# Mutations at the interface between a nanobody and IF-1

A loop threonine of translation initiation factor IF-1 is the most distinctive residue of the site examined here, meeting the starting nanobody (VHH) through both packing and hydrogen bonds to its backbone. Elsewhere in the site, a second loop offers leucines among polar and charged neighbours. All structures and outcomes below are computed by a structure prediction model, not measured, and real binding may differ.

Target sequence: MAKRRKKRNKTKEHSGSEKEETLVLNGVVTECLPQTKFRVELETGQEIIAYNAGRLNKYRIKIILGDKVQVEMSLYDLTKGRIIRREK

Starting nanobody: QVQLQESGGGLVQPGGSLRLSCAASGFTFSDSIMYWVRQAPEKGLEWVSNIKPSGTRENYKDSVKGRFTVSRDNAKNTLYLQMNSLKPEDAAQYYCATNAKLGGRYRLYRGQGTQVTVSS

Here is the predicted structure of the unmutated complex.
């Protein structure tokens, strides 16, 4: 079962059987926006709109202005991201 | 079609230097933010550096600040990464990348990469 999995469908777009490539970047929340969105300045010098990951809601972690966060970005759009961790 | 070709990788000793190049074609290089990312075996992609179209406003991952320098030559459509004081933890496949707009969509494009190996 597993011996051919990783070599099967290197995709032209994305493949449901392969993990999506992502990039995790550090950033600081610069604005809290409606509907649980946040403006984040990334360490790349770029500003993006990020959303809470469901994991943060599960642990009832609130994100506020000035928080240091980790943002997961899709390689298909580096202008959006998901906040996956709040740093102290 | 976007084409990115990295070169300049190799084997060096700790403390050594390498200069990576990335030849670009198929898009307006001079309008694009360019990135260096790297990937070590069995690890995810890691951002290393980026540079704005003007060749200013360089940004670096903290662990490479002061050791790596990104630059670009828009007349030659070429991106560079000067890597000094290399450490074993810098060993990885290095890729140049960009978000390029083709056909009304932004997509991330990267090359095949060039291998950097640091061994004592």
């Amino acid at each position: 079962m597993a011996k051919r999995r990783k070599k099967r469908n290197k995709t032209k777009e994305h493949s449901g059987s392969e993990k999506e490539e992502t990039l995790v970047l550090n950033g600081v929340v610069t604005e809290c926006l409606p509907q649980t969105k946040f403006r984040v300045e990334l360490e790349t010098g770029q500003e993006i709109i990020a959303y809470n990951a469901g994991r943060l809601n599960k642990y009832r972690i609130k994100i506020i202005l000035g928080d240091k966060v980790q943002v997961e970005m899709s390689l298909y759009d580096l202008t959006k991201g998901r906040i996956i961790r709040r740093e102290k | 079609q976007v084409q990115l070709q990295e070169s300049g990788g190799g084997l060096v000793q700790p403390g050594g230097s390498l200069r990576l190049s990335c030849a670009a074609s198929g898009f307006t290089f001079s309008d694009s933010i360019m990135y260096w990312v790297r990937q070590a075996p069995e690890k995810g992609l890691e951002w290393v550096s980026n540079i704005k179209p003007s060749g200013t406003r360089e940004n670096y991952k903290d662990s490479v600040k002061g050791r790596f320098t990104v630059s670009r030559d828009n007349a030659k459509n070429t991106l560079y990464l000067q890597m000094n004081s290399l450490k074993p933890e810098d060993a990885a496949q290095y890729y140049c990348a960009t978000n390029a707009k083709l056909g009304g969509r932004y997509r991330l494009y990267r090359g095949q990469g060039t291998q950097v190996t640091v061994s004592s």

Numbering runs sequentially along each chain and follows no antibody scheme. In the starting model, binder Asn50 and Asn59 in CDR2 engage that threonine, target Thr44, while binder Tyr35 in CDR1 hydrogen-bonds to target Gln46. Binder Leu108 in CDR3 rests against target Leu75 and Leu78. From the binder's framework, Trp47 covers target Leu23, Leu25, Glu43 and Thr44, Leu45 meets target Leu75, and Arg110 forms a salt bridge with target Glu21. Each round mutates the incumbent, the best design so far, and is judged against it.

## Round 1: p.Ile33Leu

The CDR1 mutation p.Ile33Leu is predicted to be neutral. Isoleucine only grazes target Gln46, whereas leucine, branched one carbon further from the backbone, packs against it. The closer contact brings no evident advantage, and the starting design remains the incumbent.

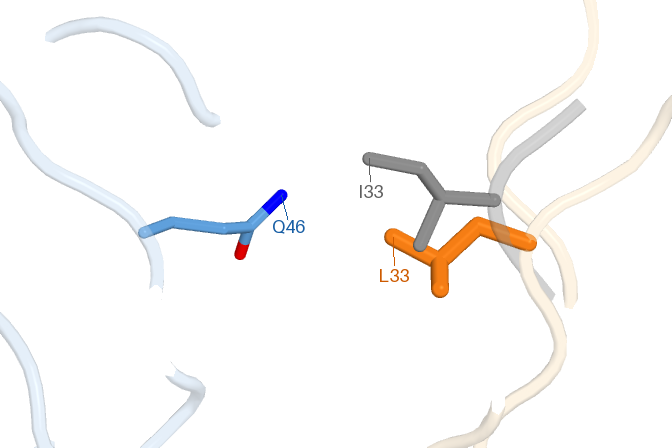
Binder p.Ile33Leu is shown beside target Gln46, with the old side chain in gray, the new one in orange and the target in blue. Each close-up shows one of several predicted models, with close polar atoms joined by dashes; the text goes by what most predictions agree on, which may be fewer bonds.

## Round 2: p.Asn50Phe

With p.Asn50Phe in CDR2, the nanobody is predicted to bind far worse. Asparagine lies against target Thr44 and hydrogen-bonds to its backbone, but the phenylalanine variant cannot be placed reliably on the target. The ring has no equivalent bonding group and may also be too bulky. Asn50 stays.

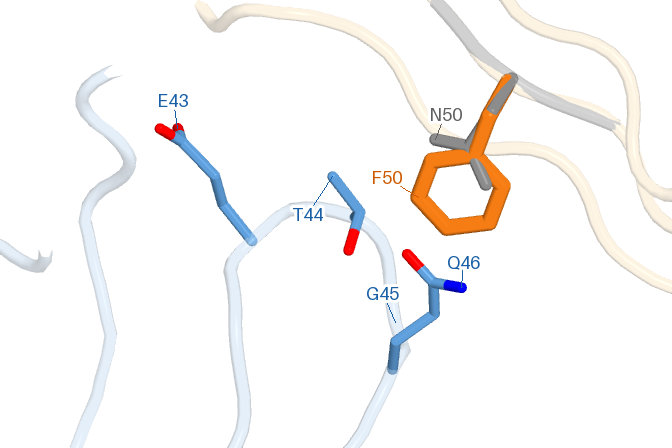
The p.Asn50Phe variant is laid onto the incumbent's pose near target Glu43, Thr44, Gly45 and Gln46.

## Round 3: p.Leu108Gln

In CDR3, p.Leu108Gln underperforms by a wide margin in silico and is discarded. Leucine nestles against target Leu75 and Leu78, whereas glutamine leaves the arrangement of the complex uncertain. A polar amide is probably a poor partner for these leucines, which cannot replace its hydrogen bonds to water.

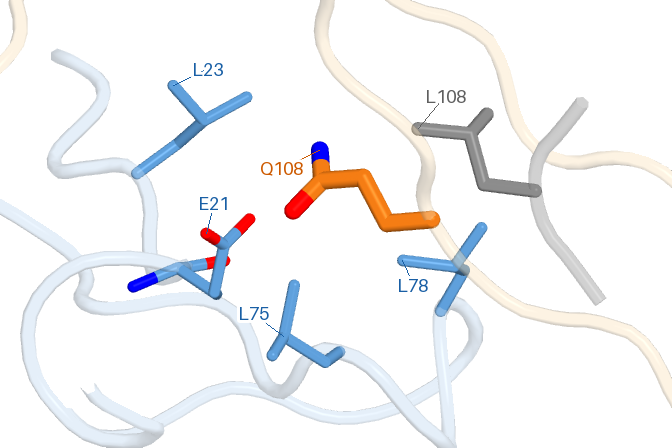
Binder p.Leu108Gln is shown with target Glu21, Leu23, Leu75 and Leu78.

## Round 4: p.Leu108Met

At the same position, p.Leu108Met is predicted to bind about as well as the incumbent. Methionine preserves the packing against target Leu75 and Leu78, and a main-chain hydrogen bond to Leu75 appears. A flexible hydrophobic side chain seems an adequate substitute here, but without a gain Leu108 is kept.

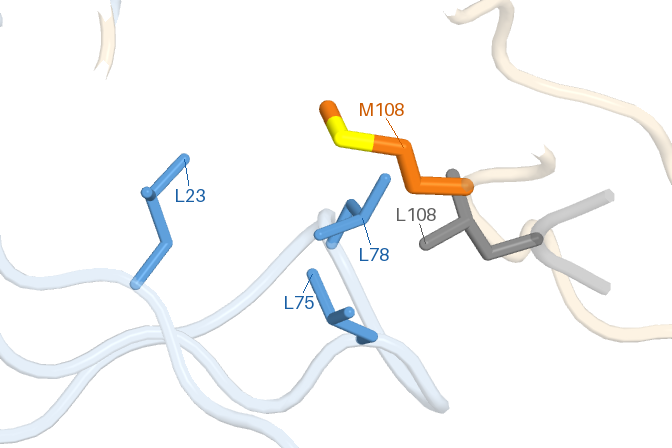
Binder p.Leu108Met appears alongside target Leu23, Leu75 and Leu78.

## Round 5: p.Asn59Tyr

The CDR2 mutation p.Asn59Tyr is predicted to be strongly beneficial and gives the new incumbent. Asparagine touches target Thr44 and hydrogen-bonds to its backbone; tyrosine gives up that bond and lies across both Thr44 and Gly45. Glycine leaves the backbone accessible, which plausibly suits a flat ring. Binder Tyr106 also gains a main-chain hydrogen bond to target Leu78, so part of the benefit may arise in CDR3.

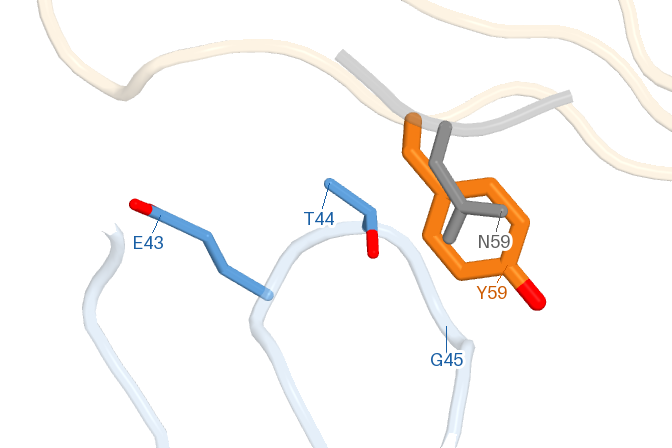
Binder p.Asn59Tyr is shown beside target Glu43, Thr44 and Gly45.

## Round 6: p.Lys52Trp

Carrying p.Lys52Trp in CDR2, the design is predicted to bind worse. Lysine has no persistent contact with the target, while tryptophan hydrogen-bonds to the backbone of target Thr44 and leans on Gly45 and Gln46. However, the bond between binder Tyr106 and target Leu78 disappears. Accommodating the large indole may shift the binder at the expense of CDR3, and Lys52 is retained.

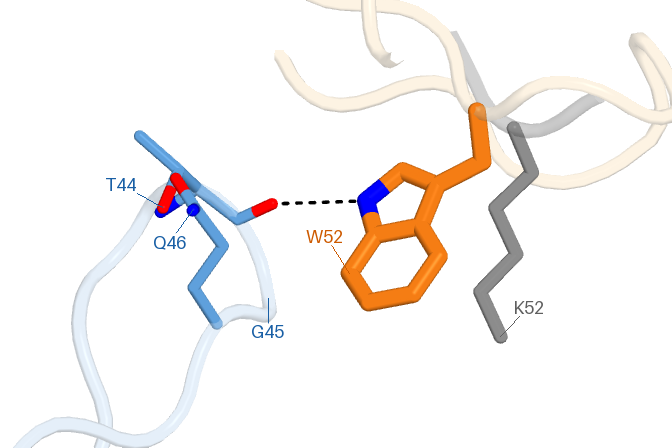
Binder p.Lys52Trp is drawn with target Thr44, Gly45 and Gln46.

## Round 7: p.Tyr106Asn

The CDR3 variant p.Tyr106Asn outperforms the incumbent in silico and replaces it. Both residues make the main-chain hydrogen bond to target Leu78, but asparagine also packs against target Thr79. A smaller side chain may let this stretch of CDR3 settle more comfortably along the target loop.

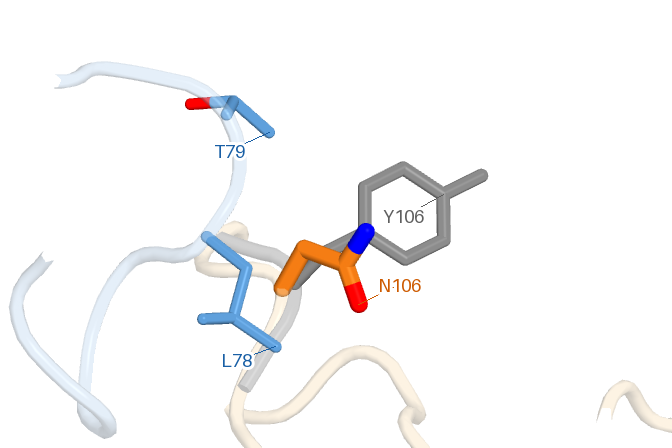
Binder p.Tyr106Asn is shown next to target Leu78 and Thr79.

## Round 8: p.Asn99Thr

Better binding is predicted for p.Asn99Thr in CDR3, and the mutation is carried forward. In the incumbent, asparagine only brushes target Leu78, and threonine does the same, so the local contacts do not explain the gain. Elsewhere, binder Arg105 comes to rest against target Asp77, which suggests an indirect effect of the beta-branched threonine on the shape of CDR3.

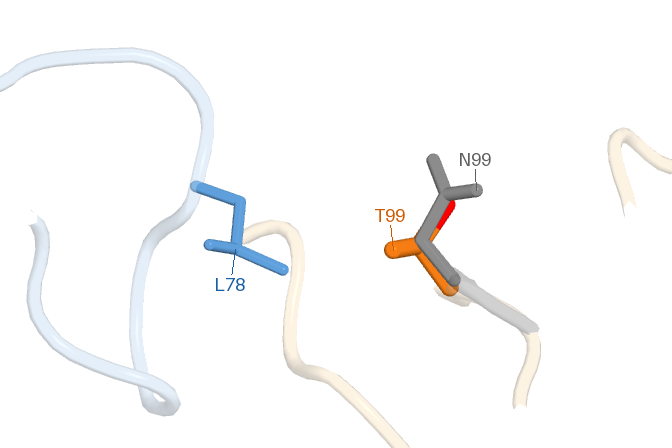
Binder p.Asn99Thr is shown near target Leu78.

## Round 9: p.Arg105Glu

The charge reversal p.Arg105Glu in CDR3 is predicted to be neutral. Glutamate packs against target Asp77 as arginine does, despite bringing two negative charges close together. Charge pairing therefore seems to matter little at this spot, perhaps because water screens it. The incumbent keeps Arg105.

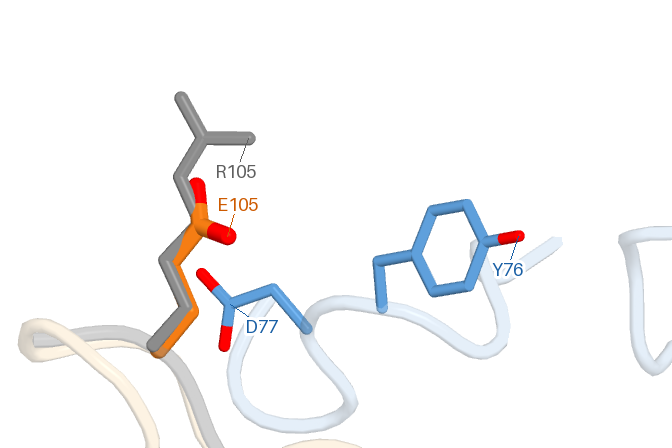
Binder p.Arg105Glu appears with target Tyr76 and Asp77.

## Round 10: p.Asn106Leu

In silico, the CDR3 mutation p.Asn106Leu performs on a par with the incumbent and is not adopted. Leucine retains both the main-chain hydrogen bond to target Leu78 and the contact with Thr79. Since asparagine and leucine differ in polarity but are both smaller than tyrosine, size is the likelier influence here.

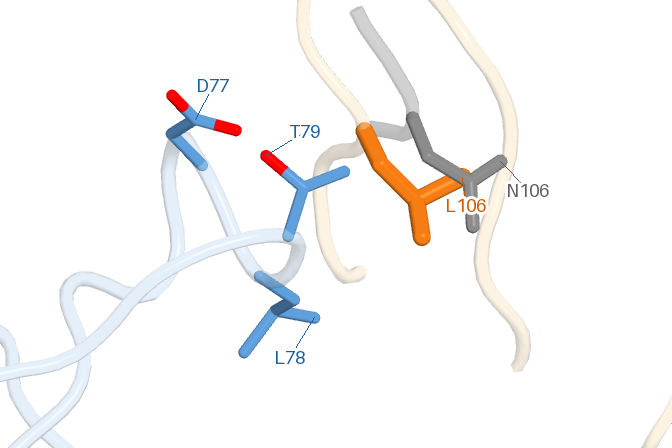
Binder p.Asn106Leu is drawn beside target Asp77, Leu78 and Thr79.

## Round 11: p.Arg105Leu

Predicted binding is essentially unchanged by p.Arg105Leu, so arginine stays. Leucine takes over the contact with target Asp77 although its side chain has neither a charge nor a hydrogen-bonding group. This supports the inference that the contact needs no particular polar chemistry.

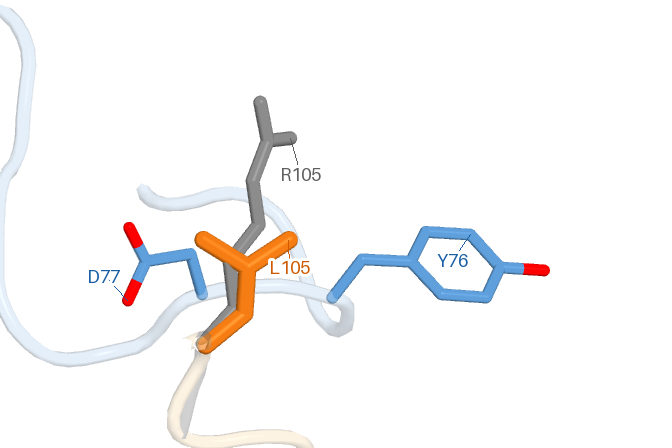
Binder p.Arg105Leu is shown near target Tyr76 and Asp77, with the old binder laid onto the new pose.

## Round 12: p.Leu108Thr

The mutation p.Leu108Thr is predicted to be strongly deleterious and is dropped. In the incumbent, leucine contacts target Leu75 and Leu78 and shares a main-chain hydrogen bond with Leu75. Threonine still touches Leu75 and bonds to its backbone, but no longer reaches Leu78.

Neighbouring binder residues suffer too: Arg105 leaves target Asp77, Asn106 loses its bond to target Leu78, and Arg107 parts from target Tyr76. A longer hydrophobic side chain at position 108 appears to anchor this whole CDR3 segment.

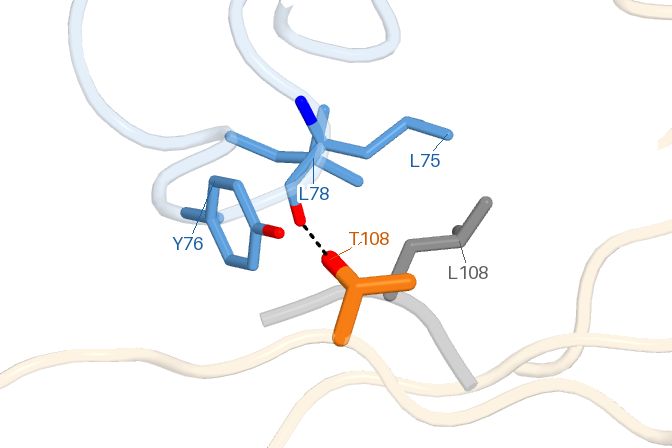
Binder p.Leu108Thr is shown with target Leu75, Tyr76 and Leu78.

## Round 13: p.Asn50Thr

In CDR2, p.Asn50Thr underperforms the incumbent in silico. Threonine maintains a hydrogen bond to the backbone of target Thr44 but lacks asparagine's packing against that residue. The shorter side chain seems to supply the polar group without the same fit, and Asn50 is retained.

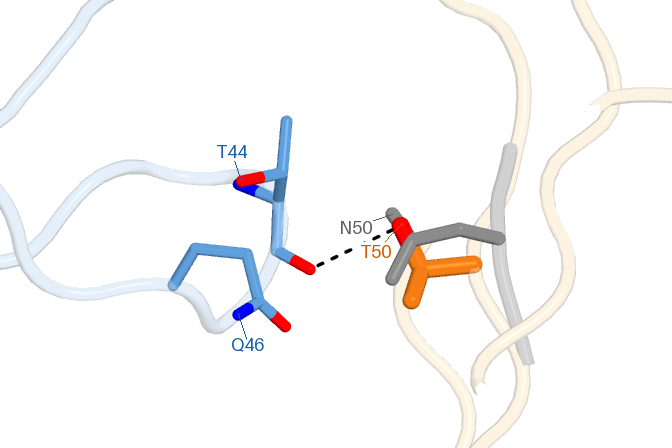
Binder p.Asn50Thr appears beside target Thr44 and Gln46.

## Round 14: p.Arg105Tyr

A neutral effect is predicted for p.Arg105Tyr, leaving the incumbent in place. Tyrosine, like arginine, lies against target Asp77. Basic, acidic, aliphatic and aromatic residues all make this contact and fare alike, so a position can sit in the interface while showing little side-chain preference.

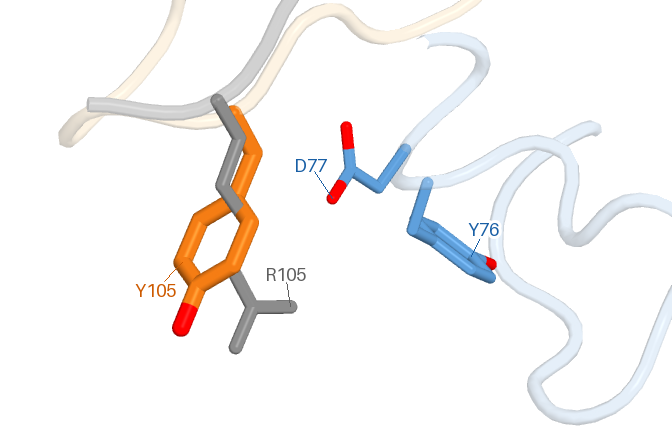
Binder p.Arg105Tyr is drawn with target Tyr76 and Asp77.

## Round 15: p.Thr99Phe

With p.Thr99Phe in CDR3, the nanobody is predicted to bind much worse. Phenylalanine presses against target Leu78, which threonine only skims, yet binder Arg105 loses contact with target Asp77 and binder Asn106 loses its main-chain bond to Leu78. The ring probably takes up room that CDR3 needs to lie along the target. Thr99 stays.

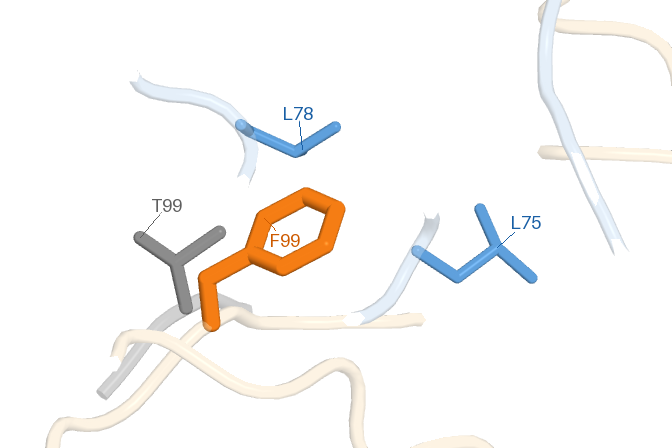
Binder p.Thr99Phe is shown near target Leu75 and Leu78.

## Round 16: p.Asn50Val

The variant p.Asn50Val underperforms severely in silico and is set aside. Where asparagine packs against target Thr44 and bonds to its backbone, valine yields no dependable model of the complex. Valine resembles threonine in shape but has a methyl in place of the hydroxyl, so its larger penalty points to the importance of the hydrogen bond.

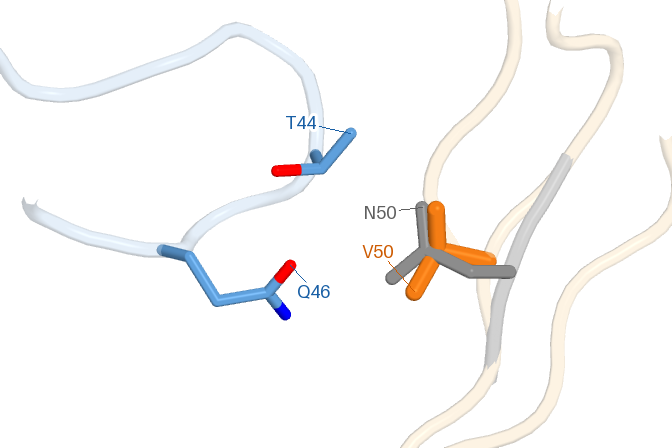
The p.Asn50Val variant is superimposed on the incumbent's pose beside target Thr44 and Gln46.

## Round 17: p.Tyr35Phe

In CDR1, p.Tyr35Phe is predicted to be neutral. Removing the hydroxyl abolishes the hydrogen bond to target Gln46 and leaves only a glancing contact. That bond apparently contributes little, perhaps because water serves the glutamine equally well. The incumbent keeps Tyr35.

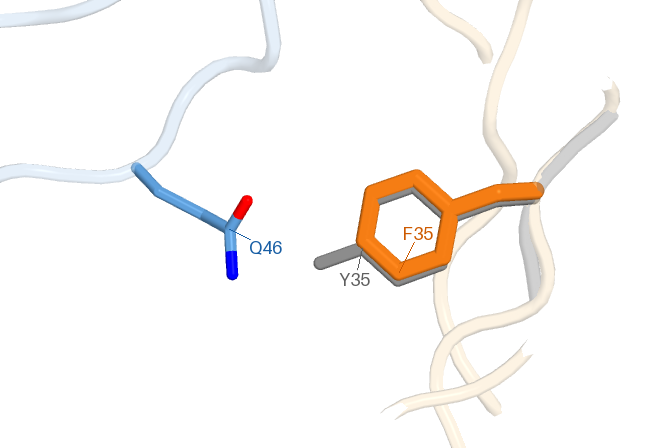
Binder p.Tyr35Phe is shown next to target Gln46.

## Round 18: p.Asn50Leu

Far worse binding is predicted for p.Asn50Leu, which is not adopted. Asparagine's packing and hydrogen bond at target Thr44 give way to a complex too uncertain to interpret. Leucine is close to asparagine in size and branching, suggesting that shape without a polar group is insufficient here.

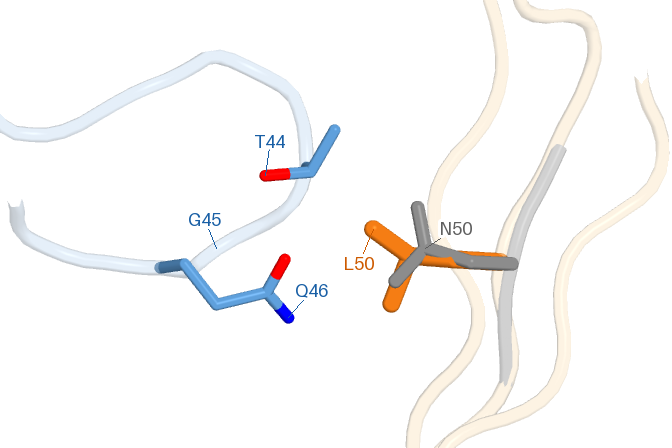
The p.Asn50Leu variant is overlaid on the incumbent's pose with target Thr44, Gly45 and Gln46.

## The resulting design: p.Asn59Tyr/p.Asn99Thr/p.Tyr106Asn

The best design overall carries p.Asn59Tyr/p.Asn99Thr/p.Tyr106Asn. It is predicted to bind far better than the starting nanobody, and its interface is modelled with confidence.

Final sequence: QVQLQESGGGLVQPGGSLRLSCAASGFTFSDSIMYWVRQAPEKGLEWVSNIKPSGTREYYKDSVKGRFTVSRDNAKNTLYLQMNSLKPEDAAQYYCATTAKLGGRNRLYRGQGTQVTVSS

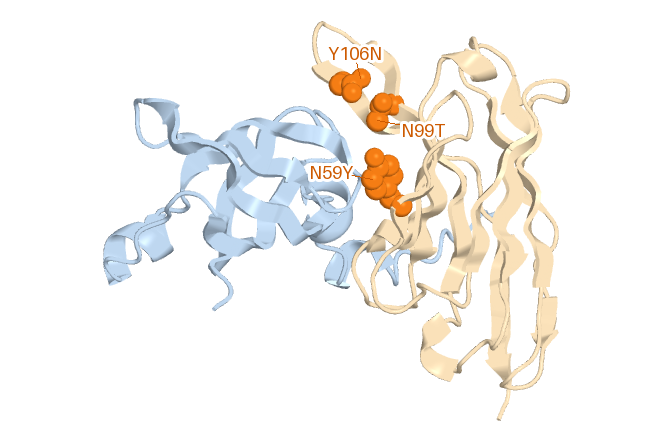
The whole final complex is shown with the target in pale blue, the binder in pale orange and the side chains of p.Asn59Tyr/p.Asn99Thr/p.Tyr106Asn as orange spheres.

Around target Thr44 and Gly45, the predictions favor a compact polar residue paired with an aromatic one: binder Asn50 to bond to the backbone and Tyr59 to lie across it. Threonine is an inferior substitute at position 50, and every nonpolar residue tried there is heavily disfavored.

Along the target loop from Leu75 to Thr79, they favor a hydrophobic side chain at binder position 108 that reaches both leucines, as leucine and methionine do, together with main-chain hydrogen bonds from CDR3. Threonine is the best residue tried at binder position 99, and a medium-sized one suits position 106. Position 105 accepts varied chemistry, while positions 33 and 35 tolerate conservative changes. Framework Leu45, Trp47 and Arg110 keep their starting contacts, although no round tests their importance.

The predictions argue against removing the polar group at binder position 50, placing a short or polar residue at 108, or introducing a bulky ring at 52 or 99. Those rings gain local contacts while CDR3 loses its backbone bond to target Leu78, so added packing is best judged by what happens across the whole interface.